The target is a bacterial uroporphyrin-III methyltransferase.

Target sequence: MAEPSVHFSIKRIYEPRAPGDGTRVLIDRLWPRGMTKAEARIDQWLKAVAPSPALRKWFGHDPANWAEFVQRYRAELAANAEVVDQLRAMDGKVTLLYAAHDQQHNHALVLLDFLQSPRKA

Starting binder sequence: MLTKDDLRKLLKEFLAKKEAEGVNGSMTFDDLESDFQAYVVQFTEGLTDYQIENVLEDALEVLEEWAANQ

Predicted structure:
């Protein structure tokens, strides 16, 4: 078994940058308010991996909808193999950046878990 | 208050300003998206974060419609 060549973590984009962040990938569809490109220092803005606008609006940041959001967003990711493969093809440390203030109920958690799951056998 | 027709008007203003600055032809679409979002935010005083997010999604749709016709 080959070890993975990429290691993912998540971080709010408003937290300070660190050298250990590696490749910094923004995974939101919307640009983070109050951030310039110079301040954000992202390496890639991967909008296509974000939840669909319809799913985001339906979720509405409401924790009561979290379980269903997880199911629906995982289904979107499964249907979007091209963008997921872009992430999995990266090398080294990759930090997935998001803007949402709720650190317990956000799409970055779902994406991280999806990326770390075994590929279908 | 900000309808998609309002956002189309804001987009025309935004693009005219970028053309006057002489940078419109050198910007990537990502640059246009982030700059247009910042422009639209100026007109969202008093809205909740969720309302602002919905306005910005509509703004991106309007920008994408414009780009498809170029």
């Amino acid at each position: 078994m080959a070890e993975p060549s990429v290691h993912f973590s998540i971080k709010r984009i408003y937290e300070p940058r660190a050298p250990g962040d590696g490749t910094r990938v923004l995974i939101d569809r919307l640009w983070p308010r109050g951030m310039t490109k110079a301040e954000a220092r992202i390496d890639q803005w991967l909008k296509a991996v974000a939840p669909s606008p319809a799913l985001r609006k339906w979720f509405g940041h409401d924790p009561a909808n979290w379980a269903e959001f997880v199911q629906r967003y995982r289904a979107e990711l499964a249907a979007n193999a091209e963008v997921v493969d872009q992430l999995r093809a990266m090398d080294g440390k990759v930090t997935l950046l998001y803007a949402a203030h709720d650190q317990q109920h956000n799409h970055a958690l779902v994406l991280l878990d999806f990326l770390q799951s075994p590929r279908k056998a | 208050m900000l309808t998609k027709d309002d956002l189309r008007k804001l987009l025309k203003e935004f693009l005219a300003k970028k053309e006057a600055e002489g940078v419109n032809g050198s910007m990537t679409f990502d640059d246009l998206e982030s700059d247009f979002q910042a422009y639209v935010v100026q007109f969202t005083e008093g809205l909740t974060d969720y309302q602002i997010e919905n306005v910005l999604e509509d703004a991106l749709e309007v920008l994408e419609e414009w780009a498809a016709n170029q």

All structures here, and all calls on whether a substitution strengthens, weakens or preserves binding, are computed rather than measured.

## Mutant 1: p.Val41Lys

Scoring p.Val41Lys suggests far poorer binding to the target than the starting design has. Val41, on helix 2 of the binder, rests against target Arg33. Lysine still reaches that arginine but brings its own positive charge close to it, so repulsion is the likely cause of the loss. The starting design remains the current lead.

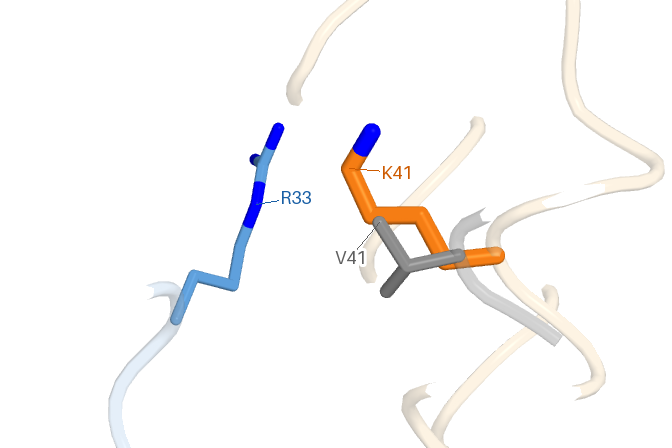
Binder p.Val41Lys beside target Arg33, with the old side chain in gray, the new one in orange and the target in blue. Throughout, dashed lines are the polar contacts of just the one model drawn; the text counts only contacts that most of the models share.

## Mutant 2: p.Glu57Asp

Compared with the current lead, p.Glu57Asp produces about equivalent predicted binding. Glu57, on binder helix 3, forms a salt bridge with target Arg56 and lies against target Leu30, Pro53 and Lys57. Aspartate, one carbon shorter, loses Leu30 and Pro53 but keeps the other contacts and adds a salt bridge to target Arg29. The gain may offset the lost packing. The substitution is not kept.

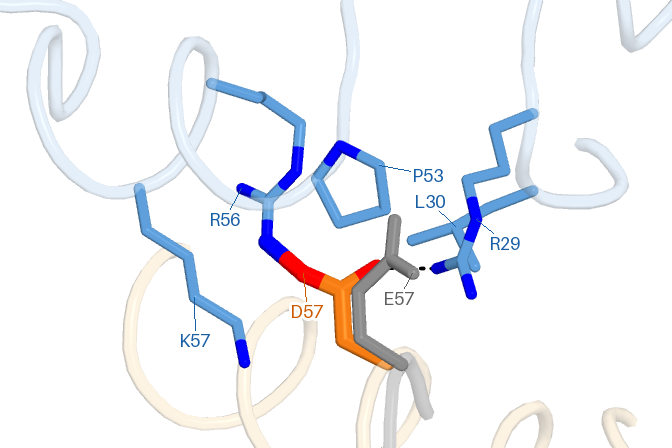
Binder p.Glu57Asp among target Arg29, Leu30, Pro53, Arg56 and Lys57.

## Mutant 3: p.Ser34Ile

Under p.Ser34Ile, binding to the target is predicted to be better. The small, polar Ser34 on binder helix 2 touches only target Trp31. Isoleucine keeps that contact and extends to target Lys37 and Trp45. Its branched hydrocarbon probably suits the two tryptophan rings and the nonpolar stem of the lysine, covering surface that serine cannot reach. This mutant becomes the current lead.

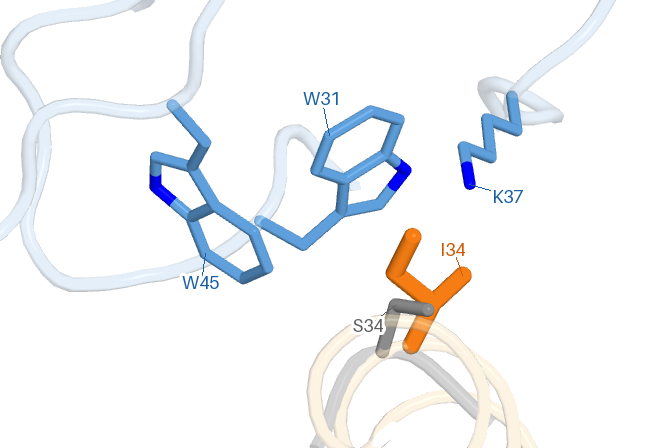
Binder p.Ser34Ile with target Trp31, Lys37 and Trp45.

## Mutant 4: p.Ile34Asp

For p.Ile34Asp, the predicted call is greatly reduced binding. The substitution removes the helix 2 isoleucine that lies against target Trp31, Lys37 and Trp45. The mutant cannot be placed reliably on the target, so there are no new contacts to interpret. On general grounds, a carboxylate would be costly to strip of water beside two aromatic rings. The lead keeps Ile34.

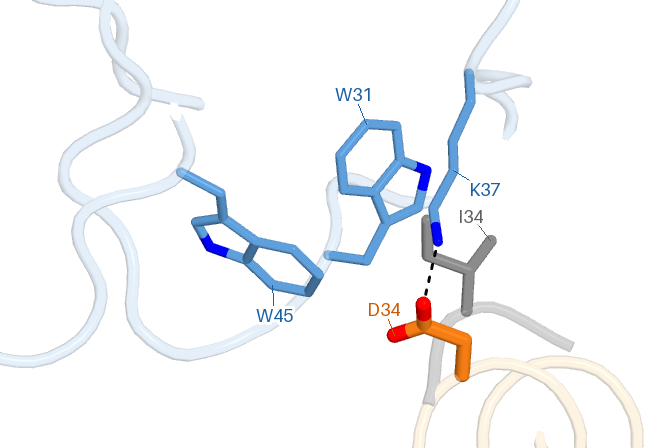
Binder p.Ile34Asp with target Trp31, Lys37 and Trp45.

## Mutant 5: p.Ile52Val

Scoring p.Ile52Val suggests essentially unchanged binding. Ile52, on binder helix 3, leans on target Arg33, and valine does the same with one carbon fewer. The extra carbon appears to contribute little, and the current lead stays as it is.

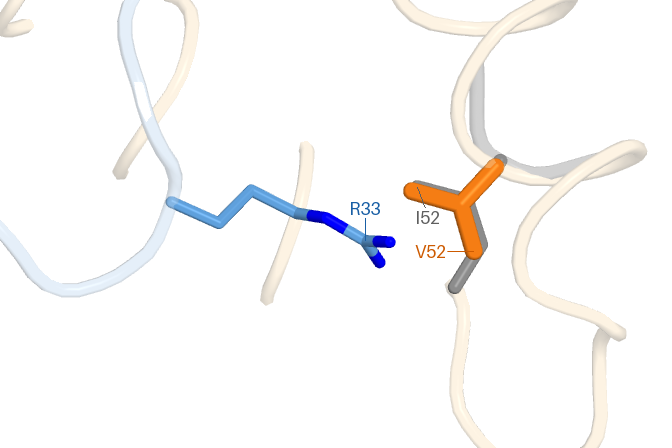
Binder p.Ile52Val beside target Arg33.

## Mutant 6: p.Glu53Tyr

Set against the current lead, p.Glu53Tyr produces looser predicted binding. Glu53, on binder helix 3, makes a salt bridge with target Arg56 and a hydrogen bond with target His61, and it touches target Leu30. Tyrosine retains only the Leu30 contact. The neutral ring apparently cannot stand in for a carboxylate that serves two polar partners, and Glu53 stays.

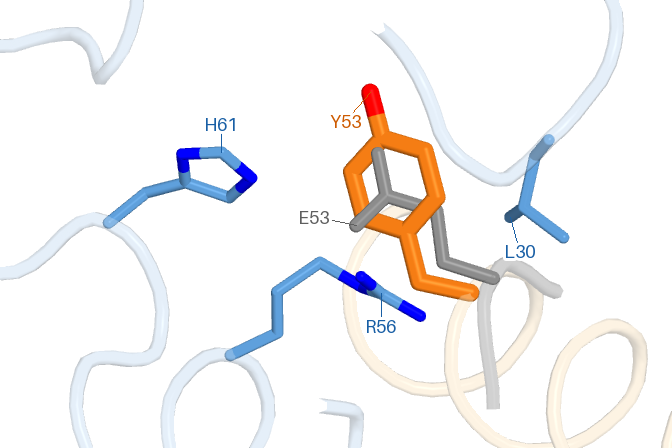
Binder p.Glu53Tyr with target Leu30, Arg56 and His61.

## Mutant 7: p.Asp49Leu/p.Leu60Phe

Under p.Asp49Leu/p.Leu60Phe, modelled binding is far worse. Both positions are on binder helix 3. Asp49 forms a salt bridge with target Arg33, which leucine only grazes. Binder Leu60 sits against target Arg29 and Leu30, whereas phenylalanine keeps Arg29 and trades Leu30 for target Lys47. Binder Glu57 gains packing and a salt bridge with target Arg29, evidently too little to compensate. Either substitution could be responsible, and neither is kept.

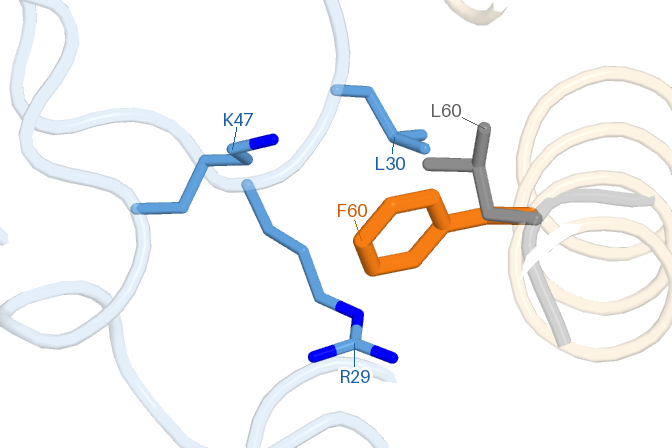
Binder p.Leu60Phe with target Arg29, Leu30 and Lys47.

## Mutant 8: p.Gln37Trp

The prediction for p.Gln37Trp is a large drop in binding. Gln37, on binder helix 2, lies against target Trp31 and hydrogen-bonds to its backbone. The new tryptophan gives up both interactions and meets target Arg33 instead, while binder Leu60 loses touch with target Leu30. The bulky ring probably cannot fit where the slim amide reaches the backbone. The lead keeps Gln37.

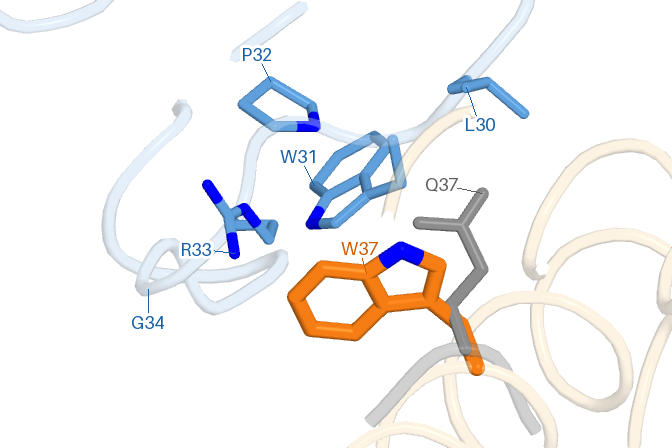
Binder p.Gln37Trp along target Leu30, Trp31, Pro32, Arg33 and Gly34.

## Mutant 9: p.Asp30Glu/p.Gln37Ile

Scoring p.Asp30Glu/p.Gln37Ile, both on binder helix 2, suggests poorer binding. Glutamate at position 30 keeps the aspartate's contact with target Trp45 but moves its salt bridge from target Lys47 to target Lys37. Binder Ile37 still touches target Trp31, though its side chain cannot make the backbone hydrogen bond, and binder Leu60 again loses target Leu30. The missing hydrogen bond is a plausible cause, but the pair does not isolate it. The current lead is unchanged.

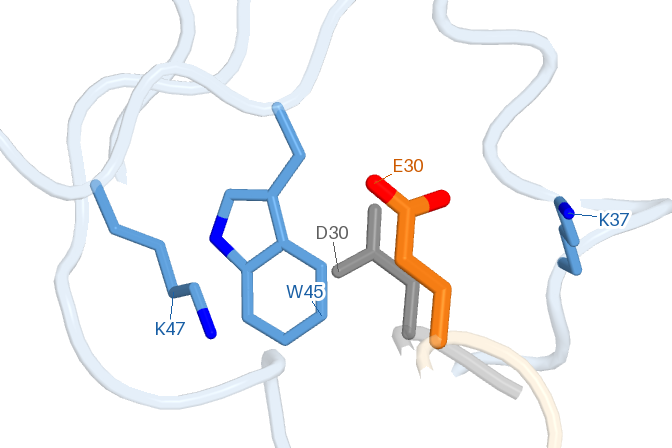
Binder p.Asp30Glu with target Lys37, Trp45 and Lys47.

## Mutant 10: p.Asp30Tyr/p.Glu53Leu

Relative to the current lead, p.Asp30Tyr/p.Glu53Leu gives looser computed binding. On binder helix 2, Tyr30 stays against target Trp45 but lacks the salt bridge to target Lys47. On helix 3, Leu53 forfeits the salt bridge to target Arg56 and the hydrogen bond to target His61, and only brushes them and target Leu30. Binder Ile34 also slips off target Trp45. Removing two acids from opposite a basic surface likely hurts, though their shares are unknown. Neither substitution is kept.

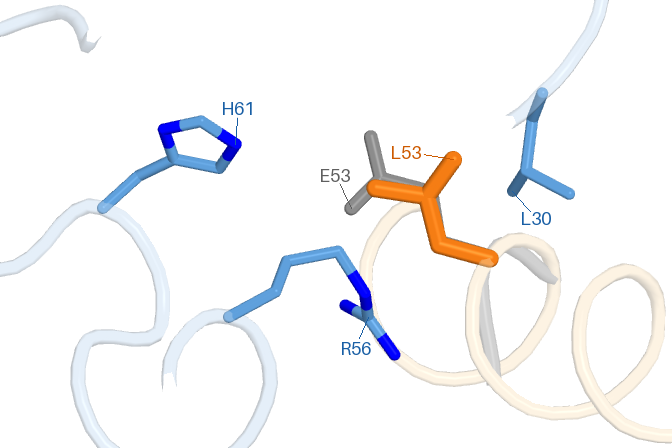
Binder p.Glu53Leu with target Leu30, Arg56 and His61.

## Mutant 11: p.Tyr39Phe

Under p.Tyr39Phe, predicted binding is practically unaffected. Position 39 is on binder helix 2, but neither residue makes a lasting contact with the target, so removing the hydroxyl presumably changes little at the interface. Tyr39 stays in the lead.

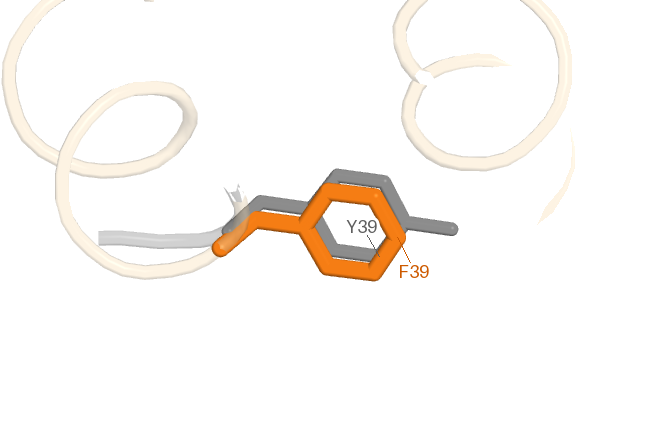
Binder p.Tyr39Phe, with no target residue near enough to be drawn.

## Mutant 12: p.Ile34Lys/p.Ile52Asp

For p.Ile34Lys/p.Ile52Asp, the predicted call is sharply reduced binding. On binder helix 2, Lys34 retains target Trp31 but loses the isoleucine's contacts with target Lys37 and Trp45. On helix 3, Asp52 replaces packing against target Arg33 with a salt bridge. Binder Leu56 also loses target Arg33, and binder Glu57 loses target Leu30. One new charge pair seems a poor exchange for so much packing, although neither substitution can be blamed alone. Both are dropped.

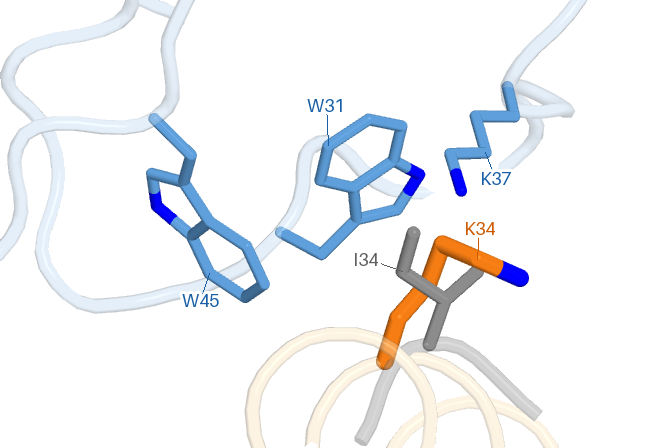
Binder p.Ile34Lys with target Trp31, Lys37 and Trp45.

## Mutant 13: p.Gln37Ile/p.Ile52Gln

Scoring p.Gln37Ile/p.Ile52Gln suggests poorer binding. Ile37, on binder helix 2, lacks the hydrogen bond to the backbone of target Trp31 and hardly reaches that residue. Gln52, on binder helix 3, keeps the contact with target Arg33 and adds a hydrogen bond to it. Binder Glu53 gains a salt bridge to the same arginine, while binder Asn54 loses target Lys57. The result fits a need for binder Gln37, though the second substitution may contribute. The current lead stands.

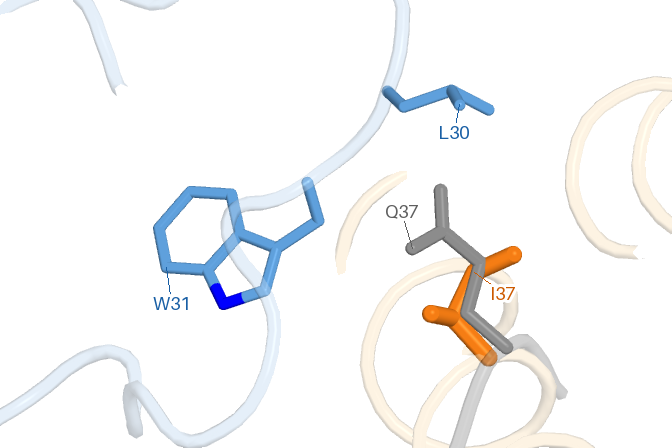
Binder p.Gln37Ile with target Leu30 and Trp31.

## Mutant 14: p.Glu33Gln/p.Glu57Leu

Compared with the current lead, p.Glu33Gln/p.Glu57Leu produces tighter predicted binding. Glu33, on binder helix 2, forms salt bridges with target Arg29 and Lys47. Glutamine instead hydrogen-bonds to Lys47 and to the backbone of Arg29, and it settles against target Trp45. An amide can both donate and accept hydrogen bonds, which may suit this spot.

On binder helix 3, Leu57 stays against target Leu30, Arg56 and Lys57 but gives up the Arg56 salt bridge and the contact with target Pro53. Nearby, binder Glu53 shifts its packing from target Leu30 to Arg56, and binder Asn54 loses its hold on target Arg56 and Lys57. This mutant alone cannot assign the credit. It becomes the current lead, carrying both substitutions along with Ile34.

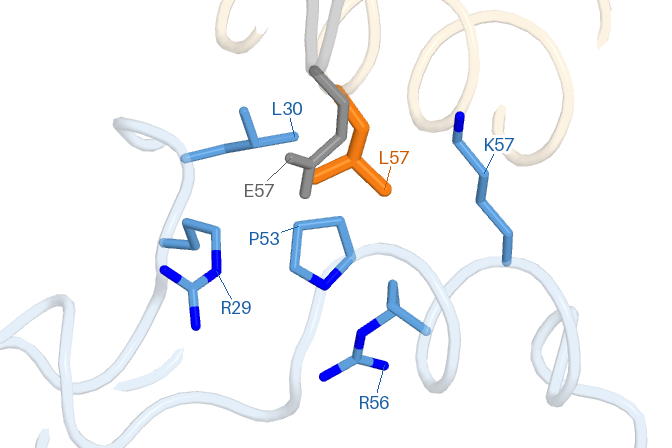
Binder p.Glu57Leu among target Arg29, Leu30, Pro53, Arg56 and Lys57.

## Mutant 15: p.Val41Leu

Under p.Val41Leu, modelled binding is about the same. In the current lead, Val41 on helix 2 only skims target Arg33, and the longer leucine makes fuller contact to no evident benefit. Since a larger neutral residue is tolerated, the earlier loss with lysine looks more like a matter of charge than size. Val41 stays.

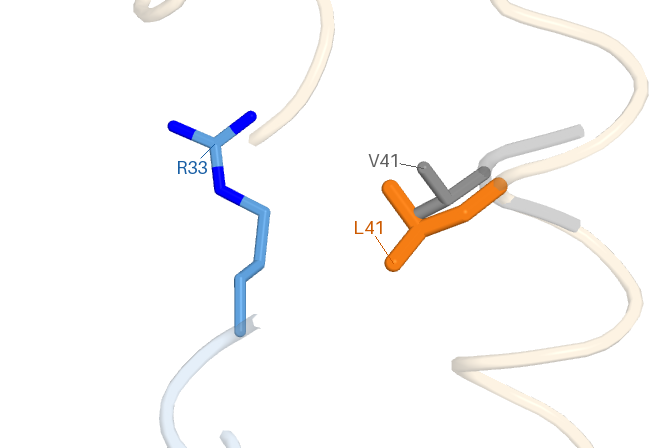
Binder p.Val41Leu beside target Arg33.

## Mutant 16: p.Leu57Glu

The prediction for p.Leu57Glu is little or no change in binding. Restoring glutamate on binder helix 3 recovers the salt bridge to target Arg56 and the contact with target Pro53, keeps target Leu30 and loses target Lys57. Among other shifts, binder Asn54 regains its hydrogen bond to target Arg56, and binder Leu60 loses target Leu30. Because this mutant retains Gln33 and matches the lead, p.Glu33Gln probably supplies most of the gain in mutant 14. The lead keeps Leu57.

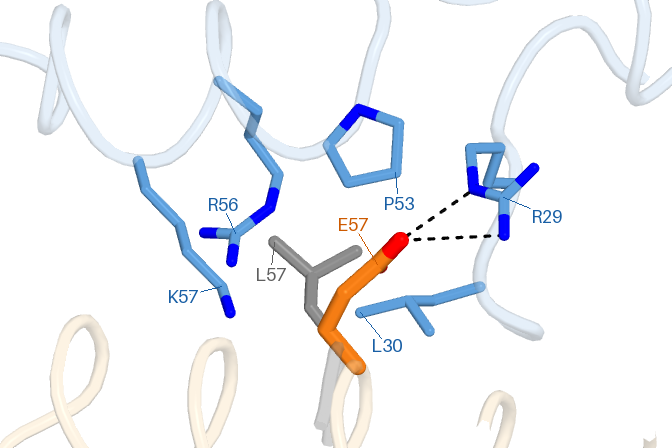
Binder p.Leu57Glu among target Arg29, Leu30, Pro53, Arg56 and Lys57.

## Mutant 17: p.Ile52Leu

Scoring p.Ile52Leu suggests roughly unchanged binding. Both isomers rest against target Arg33 from binder helix 3. Binder Asn54 picks up target Lys57, while binder Leu56 loses target Arg33. As with valine, the exact shape of the aliphatic side chain seems unimportant here, and Ile52 stays.

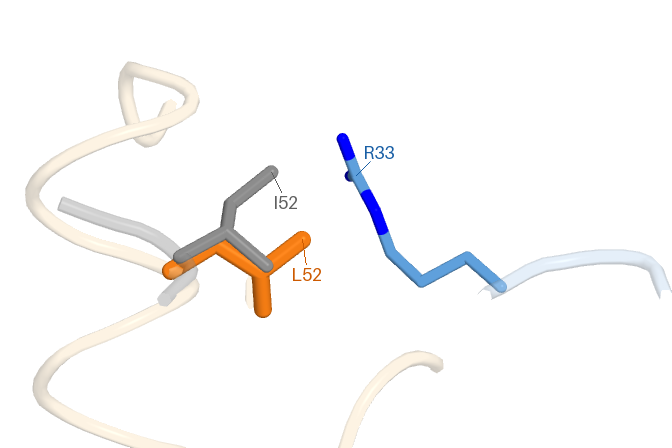
Binder p.Ile52Leu beside target Arg33.

## Mutant 18: p.Tyr50Ile

Set against the current lead, p.Tyr50Ile gives comparable predicted binding. Tyr50, on binder helix 3, hydrogen-bonds to the backbone of target Lys57 and lies over target Gly60. Isoleucine loses the bond and makes only glancing contact with target Gly60 and His61. The contacts do not explain why this costs so little. The substitution is not carried forward.

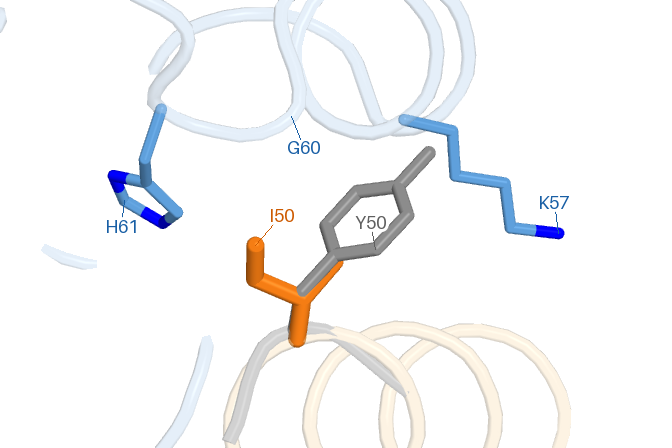
Binder p.Tyr50Ile with target Lys57, Gly60 and His61.

## Mutant 19: p.Gln37Phe

Under p.Gln37Phe, binding is predicted to be worse. Gln37, on binder helix 2, touches target Leu30 and Trp31 and hydrogen-bonds to the Trp31 backbone. Phenylalanine keeps only Leu30. Binder Gln33 takes over the bond to that backbone but abandons its own hydrogen bonds to target Arg29 and Lys47. The net loss of polar contacts probably accounts for the result, and the lead keeps Gln37.

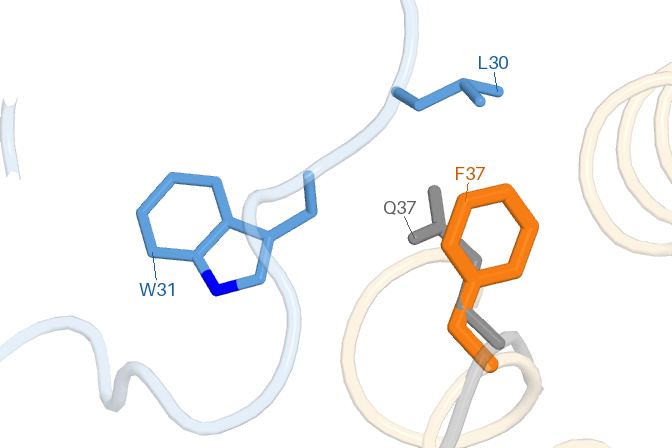
Binder p.Gln37Phe with target Leu30 and Trp31.

## Overall best design

The best design is mutant 14, which differs from the start by p.Glu33Gln/p.Ser34Ile/p.Glu57Leu. It is predicted to bind far better than the starting design, and its interface is modelled with confidence.

Final binder sequence: MLTKDDLRKLLKEFLAKKEAEGVNGSMTFDDLQIDFQAYVVQFTEGLTDYQIENVLLDALEVLEEWAANQ

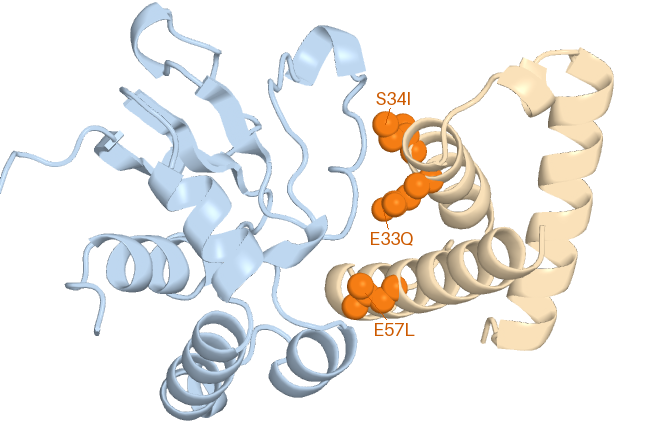
The whole final complex, with the target in pale blue, the binder in pale orange and the side chains that differ from the start as orange spheres.

## What this target wants from a binder

The predictions favor a binder that covers the target's nonpolar Leu30, Trp31 and Trp45, hydrogen-bonds to the nearby loop backbone, and offers acids to the surrounding arginines and lysines.

The clearest preferences are on binder helix 2. Position 34 favors a hydrophobic side chain such as isoleucine, spanning the two target tryptophans. Glutamine is favored at 37, where it reaches the backbone of target Trp31, and probably at 33, where it reaches the backbone of target Arg29.

On binder helix 3, glutamate is favored at 53, beside target Arg56 and His61. Position 52 accepts isoleucine, valine or leucine, 57 accepts an acid or leucine, and 50 accepts tyrosine or isoleucine. The binder's Asp30, Asp49 and Leu60 are reasonable to retain, though they are changed only in double mutants. Its Asp31, Leu56 and Asp58 also contact the target but are untested.

The predictions argue against lysine at binder position 41, charged residues at 34, and aromatic or aliphatic replacements for Gln37 or Glu53, with some of that evidence coming from paired substitutions. They also disfavor giving up nonpolar packing or a backbone hydrogen bond in exchange for an extra salt bridge.